# Nanobody variants against a bacterial phosphotyrosine protein phosphatase I domain-containing protein

The target is a bacterial phosphotyrosine protein phosphatase I domain-containing protein.

Target sequence: MNINFKKKKRILILCTGNSCRSQMAEGFFKKYKKDWEIKSAGIYPVALNSLAVRVMAAKGIDISGQKSKSVKKFISQSFDYVITVCDNAKESCPLFPGKAEYIHWDIEDPALVEGGTEFKFEKFMEVRNDIEKNILNFLKGIKD

Starting nanobody, numbered sequentially along the chain: EVQLVESGGGLVQAGGSLRLSCVASGITFDSLMMAWYRQPPGNERDWVATIMFSYTDYADSVKGRFTVSRDNAKNTLYLQMNSLEPEDTATYYCWDFDNLIWGQGTLVTVSS

Modelled complex:
Amino acid sequence: MNINFKKKKRILILCTGNSCRSQMAEGFFKKYKKDWEIKSAGIYPVALNSLAVRVMAAKGIDISGQKSKSVKKFISQSFDYVITVCDNAKESCPLFPGKAEYIHWDIEDPALVEGGTEFKFEKFMEVRNDIEKNILNFLKGIKD
Amino acid sequence: EVQLVESGGGLVQAGGSLRLSCVASGITFDSLMMAWYRQPPGNERDWVATIMFSYTDYADSVKGRFTVSRDNAKNTLYLQMNSLEPEDTATYYCWDFDNLIWGQGTLVTVSS
């Protein structure tokens, strides 16, 4: 890659609640691409999930200061990539200005799992790892 | 009164080993998730290792050299530090994610 064509990217990660998957994705993107603009949002936002905070903290990534927010906050903004992480977000994703590439990752909602504390933690870790894998694969496909 | 107290720090030569302990007192030891952090002189606290159930994970800089463990009967979290390097010089803190408390820290100095 020629250094003269280095570009910062604007990323929006969208899920239904912006409580788990998109928040974890925001955390990983910020870790791996500190100079990019990383946003996450929800169709129907709900509070940041404490298990999401815990499983990210277990890998040394602090997302406790991130906030759940509505996709409506971003409707007038342009993005290089819009990534949806659940079917409802894919179906309800608005059209943003400009020429964003729209990408979908089919990620299980860990918040829907019932069980004991250890089982829930394991499911959140599985989803966290799946999200990191998708992000790393995505980043390898982008030549900057 | 609720406290975490670290011990086992000290001066050690490069290549040496230390075992840190973090003893919980004044609390029920029902914490699910605990971690070690360290603060090098003049720097921010950095994550070192986490333990929850049988799960452990480590910062890249310490993988293969450091081992976190716990003994619930003794309300104690441990950090075994082997093959110490001067860059490991820091104050080491334990953190309890469930009770949201820090220990007071124990200083580790690694001389070349």

All structures and binding effects described here were predicted by computation, and none was measured in a laboratory.

## M33L

M33L ranked lower than the starting design. Met33, in CDR1, had lain against the target's Arg54, Ala57 and Ala58, whereas the leucine variant could not be placed reliably. A flexible, unbranched side chain may suit this helical surface better than a branched one.

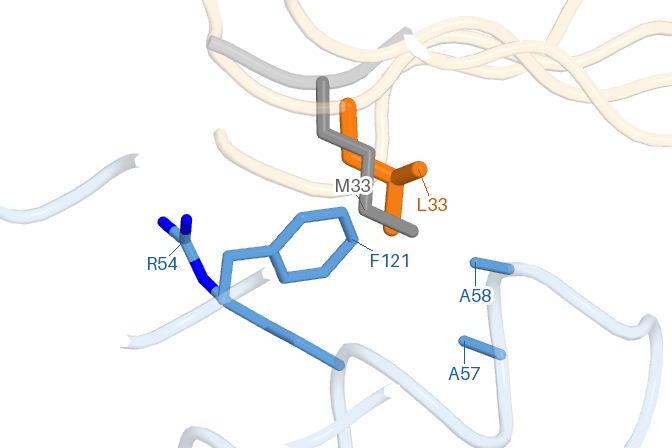
M33L near target Arg54, Ala57, Ala58 and Phe121, with the old side chain gray, the new one orange and target residues blue. Each close-up shows one of several predicted models, with close polar atoms joined by dashes; the discussion ignores those that don't recur across predictions.

## T50R and Y55H

The CDR2 pair T50R and Y55H ranked far lower. Thr50 had rested on target Ala58 and Tyr55 on target Met125, and the variant's binding mode was uncertain. Arginine may have crowded the alanine, or histidine offered too little nonpolar surface, but their effects could not be separated.

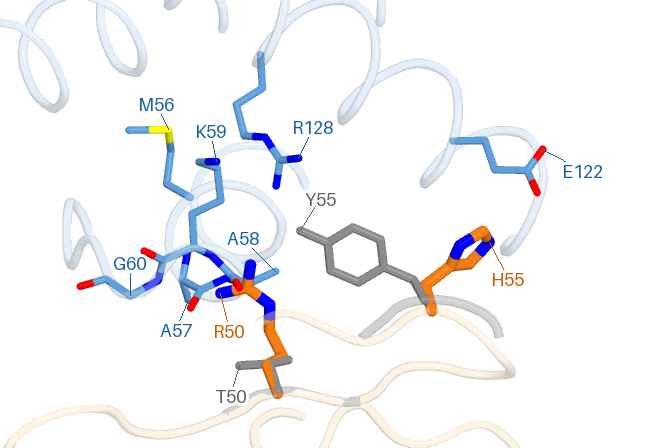
T50R and Y55H laid onto the earlier pose, with target residues including Ala58, Lys59, Glu122 and Arg128.

## D57I and F97K

Combining D57I with F97K put the variant far lower in rank. Asp57 in CDR2 had formed a salt bridge with target Lys59, and Phe97 in CDR3 had covered target Ala57. No dependable pose emerged. Either removing an acid or adding a base could be unfavorable beside this positively charged patch.

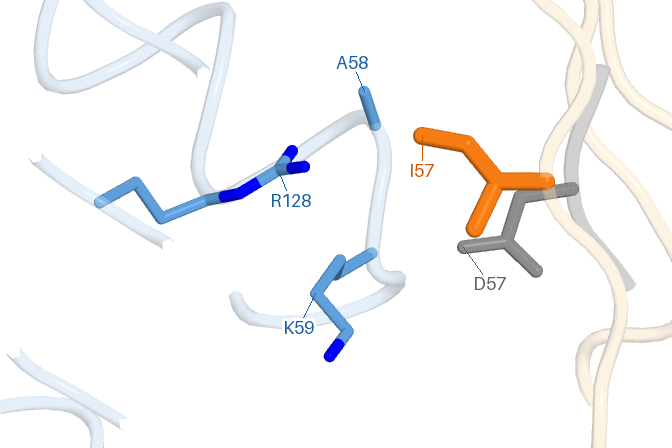
D57I beside target Ala58, Lys59 and Arg128.

## D98Y

With D98Y, the design ranked far lower. Asp98 in CDR3 had paired with target Arg54, a salt bridge that neutral tyrosine cannot make. Losing it plausibly mattered, although the new pose was too uncertain to interpret.

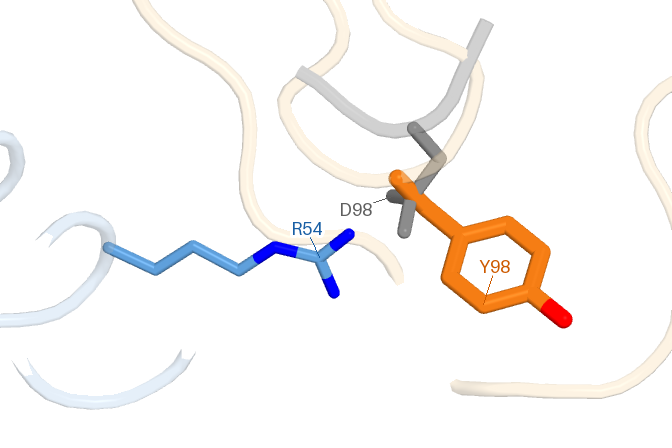
D98Y next to target Arg54.

## T50V and F97N

T50V and F97N together ranked far lower. The original side chains had met target Ala58 and Ala57, respectively, and the variant had no trustworthy placement. Valine removed a hydroxyl while asparagine replaced a nonpolar ring with a small amide; either could have been responsible.

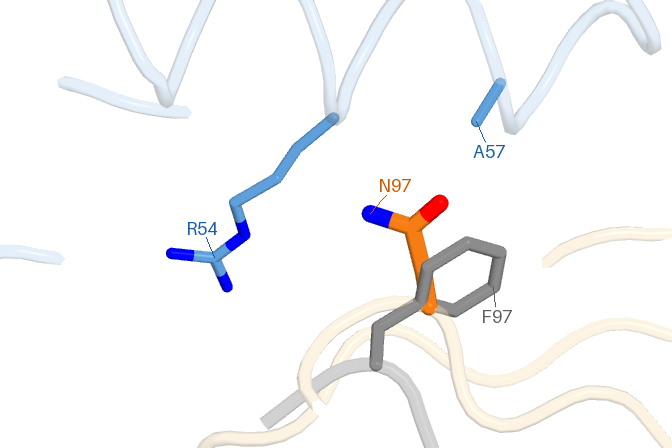
F97N near target Arg54 and Ala57.

## M52V

M52V ranked higher and became the working design. Valine kept this CDR2 position's contact with target Phe121. The binder's Tyr55 gained packing and a hydrogen bond with target Glu122, and its Asp57 gained a salt bridge to target Arg128, while Met33 lost touch with target Ala57. The shorter side chain may have let the loop settle more closely against the helix.

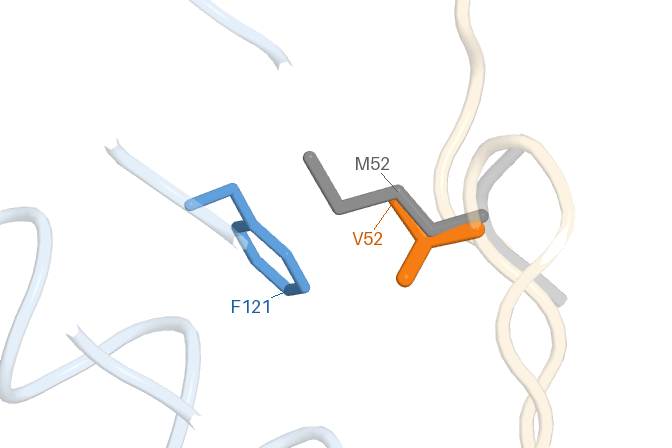
M52V against target Phe121.

## M33Y

The M33Y variant ranked far lower than the working design. Met33 had been nestled among target Arg54, Ala58 and Phe121, and tyrosine yielded no reliable arrangement. Like the leucine result, this suggested a space that favors a slender, adaptable side chain.

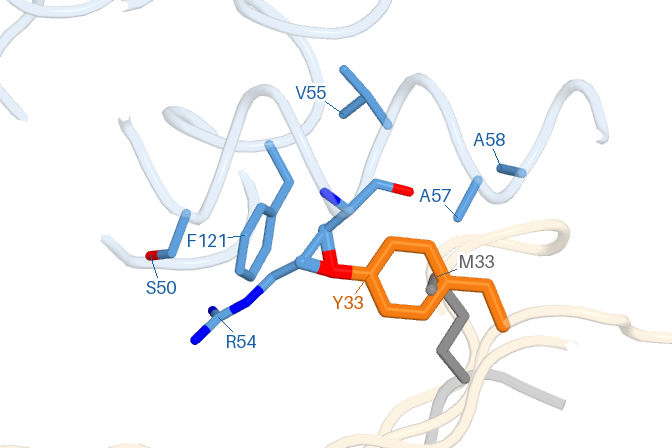
M33Y amid target residues including Arg54, Ala57, Ala58 and Phe121.

## F29E

F29E ranked far higher and was carried forward. Neither phenylalanine nor glutamate at this CDR1 position touched the target consistently. Elsewhere, the binder's Lys63 no longer sat close to the like-charged target Lys59. A more favorable overall charge or loop shape might have helped, but the contacts did not explain so large a gain.

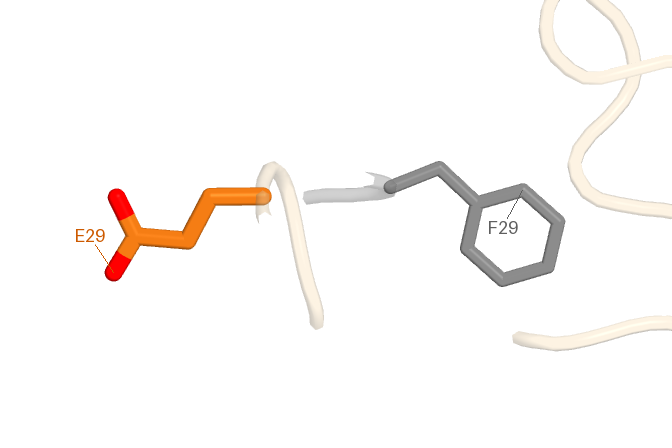
F29E with the old binder laid onto the new pose and no target residue near enough to draw.

## F97M

Introducing F97M left the design ranked far lower. Phe97 had covered target Ala57, and the methionine variant could not be positioned with confidence. Since methionine is also nonpolar, the ring's breadth and rigidity probably mattered beyond hydrophobicity alone.

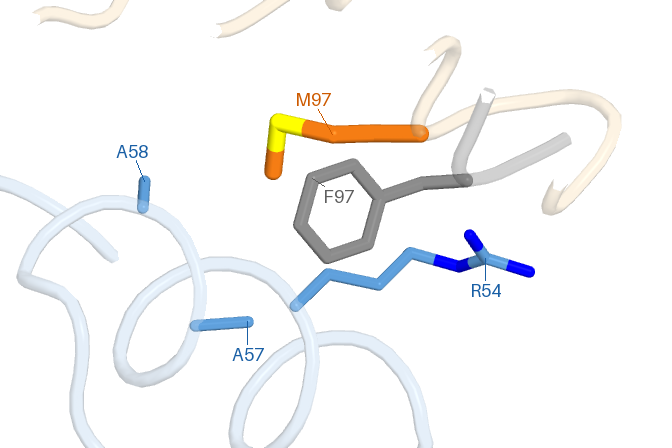
F97M near target Arg54, Ala57 and Ala58.

## V52Q

V52Q ranked far lower. Glutamine still met target Phe121 and added a hydrogen bond to target Arg54, and the binder's Tyr55 also reached Phe121. However, the binder's Met33 left Phe121, and its Asp57 lost the salt bridge to target Lys59. As with methionine, a longer side chain seemed to fit less well than valine, and the new hydrogen bond did not compensate.

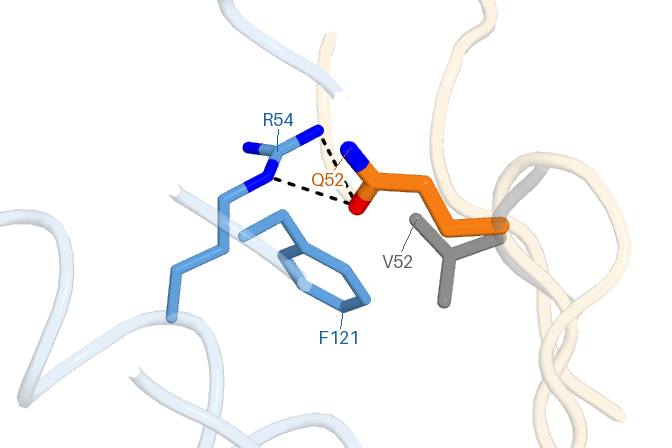
V52Q with target Arg54 and Phe121.

## D98W

The ranking was far lower for D98W. Tryptophan traded the salt bridge to target Arg54 for packing against Leu51 and Arg54 and a backbone hydrogen bond to that arginine. The pose shifted: the binder's Phe97 reached target Ala58, but Met33 came away from target Arg54 and Ala58, and Phe53 from target Phe121. Accommodating the large ring apparently disturbed the central packing.

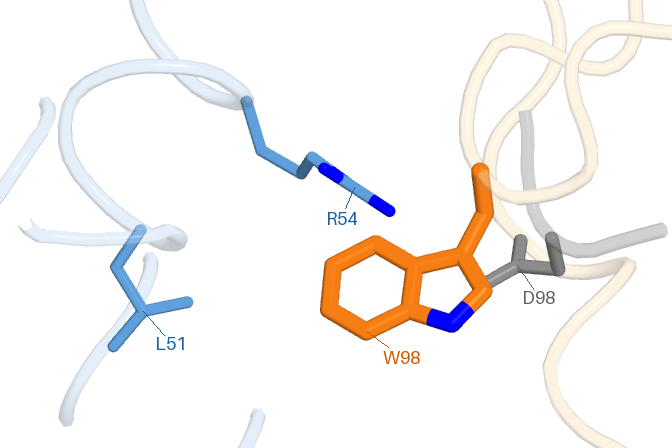
D98W beside target Leu51 and Arg54.

## F97D and D98W

Paired with F97D, D98W ranked far lower than the working design. Asp97 took over the salt bridge to target Arg54, giving up phenylalanine's contact with Ala57, while Trp98 lay against target Phe121. Moving the acid along the loop was not enough, which suggested that the original order of ring and acid mattered.

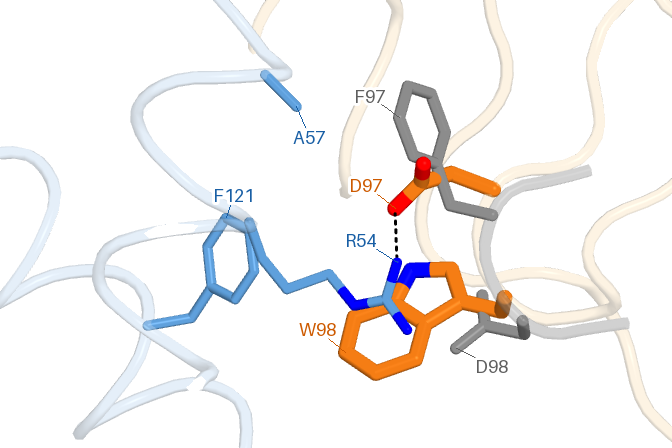
F97D and D98W with target Arg54, Ala57 and Phe121.

## L32I and D57E

L32I with D57E ranked higher, and both mutations entered the working design. In CDR1, Leu32 had grazed target Arg54 and Thr117, whereas Ile32 only brushed Arg54. Asp57 had paired with target Lys59; the longer Glu57 lay along target Ala58 and Lys59 and formed a salt bridge with Arg128. The binder's Met33 lost contact with target Phe121. Glutamate's reach was a plausible source of the gain, but neither mutation was tested alone.

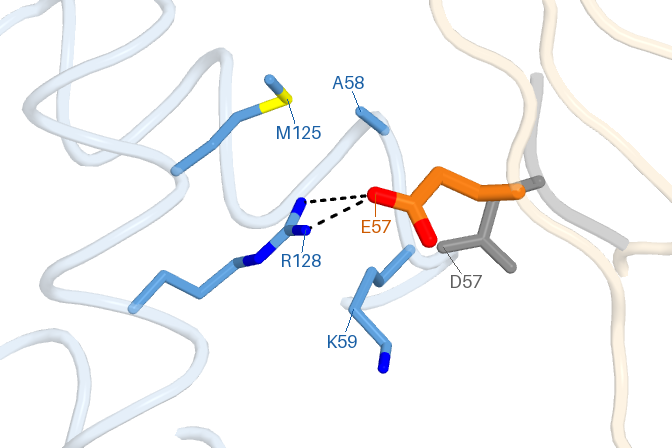
D57E among target Ala58, Lys59, Met125 and Arg128.

## Y55I

Y55I ranked lower. Isoleucine retained contact with target Met125 but lost tyrosine's packing and hydrogen bond with Glu122. The binder's Met33 and Val52 picked up target Phe121 and Met125, respectively, while Phe53 left target Thr117. The added nonpolar contacts apparently could not replace a ring that also carries a hydroxyl.

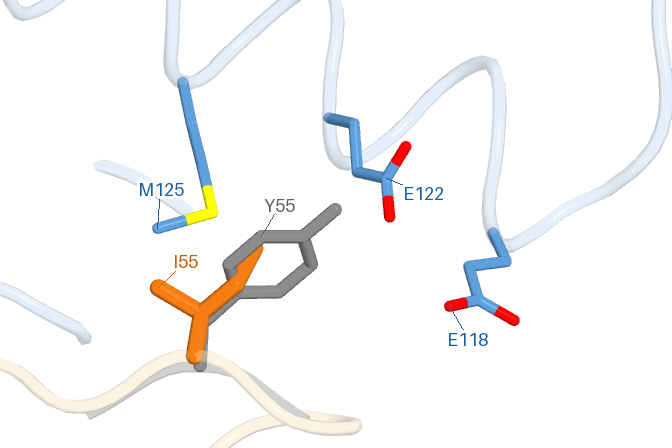
Y55I near target Glu118, Glu122 and Met125.

## F53Y and Y55E

A lower rank followed F53Y with Y55E. In CDR2, Tyr53 kept phenylalanine's contacts with target Glu118 and Phe121 but not Thr117. Glu55 still touched target Met125 but no longer engaged Glu122, whose negative charge may have repelled it. This variant alone could not assign the loss to either mutation.

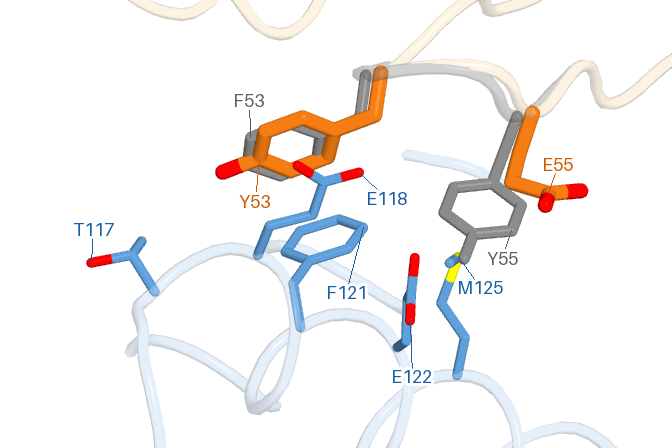
F53Y and Y55E along target Thr117, Glu118, Phe121, Glu122 and Met125.

## D98Y in the updated working design

In this background, D98Y ranked lower. Tyrosine made no persistent target contact in place of the salt bridge to Arg54, and the binder's Met33 slipped from target Arg54 to Ala57. The penalty was milder than before, but again pointed to a preference for an acid here.

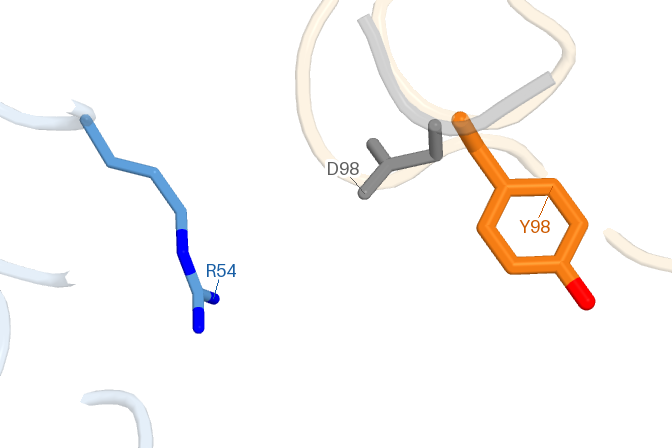
D98Y in the updated working design, near target Arg54.

## F53Y

On its own, F53Y ranked about level with the working design and was not adopted. Tyrosine again met target Glu118 and Phe121 without reaching Thr117. The added hydroxyl thus seemed tolerated, making Y55E the likelier cause of the earlier pair's decline.

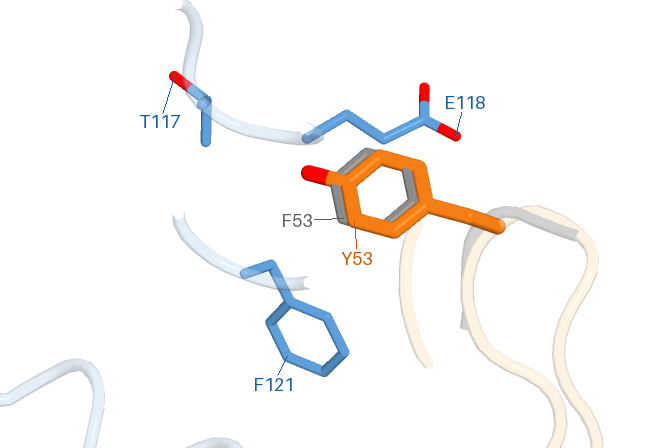
F53Y beside target Thr117, Glu118 and Phe121.

## The final design

The best design carried F29E, L32I, M52V and D57E. It ranked far higher than the start, and its interface was predicted with confidence.

Final sequence: EVQLVESGGGLVQAGGSLRLSCVASGITEDSIMMAWYRQPPGNERDWVATIVFSYTEYADSVKGRFTVSRDNAKNTLYLQMNSLEPEDTATYYCWDFDNLIWGQGTLVTVSS

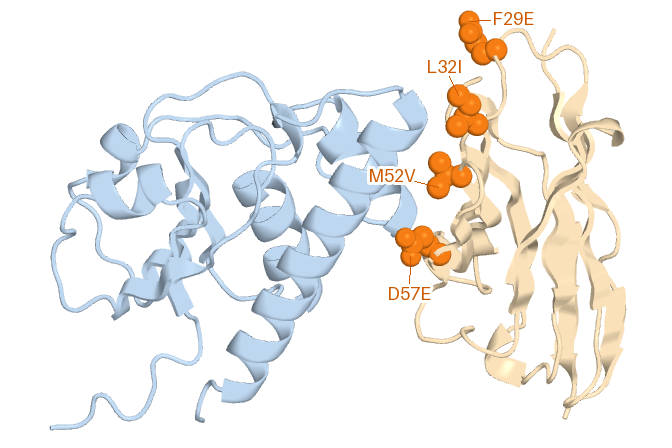
The final complex, with the target pale blue, the binder pale orange and the side chains that differ from the start as orange spheres.

## What this target wants from a binder

The predictions favored close packing on two helical stretches of the target, Arg54 to Lys59 and Thr117 to Arg128, with acids facing the basic residues. On the first, the binder's flexible Met33 met Arg54 and Ala58, its aromatic Phe97 covered Ala57, and its Asp98 paired with Arg54. The binder's small, polar Thr50 rested on target Ala58 and hydrogen-bonded to its backbone, though it was never changed alone. Framework Trp47 lay against target Lys59 and Gly60 and went untested.

On the second stretch, the predictions favored compact, nonpolar Val52 against target Phe121, phenylalanine or tyrosine at binder position 53, and Tyr55 spanning target Glu122 and Met125. The binder's Glu57, introduced together with Ile32, linked the stretches by reaching target Arg128. Glu29 was strongly favored without any steady contact.

The changes to avoid, by these predictions, were branching or a ring at binder position 33, a long side chain at 52, loss of the aromatic residue at 55 or 97, and an aromatic replacement for the acid at 98. New contacts did not pay when they displaced the established packing or salt bridges.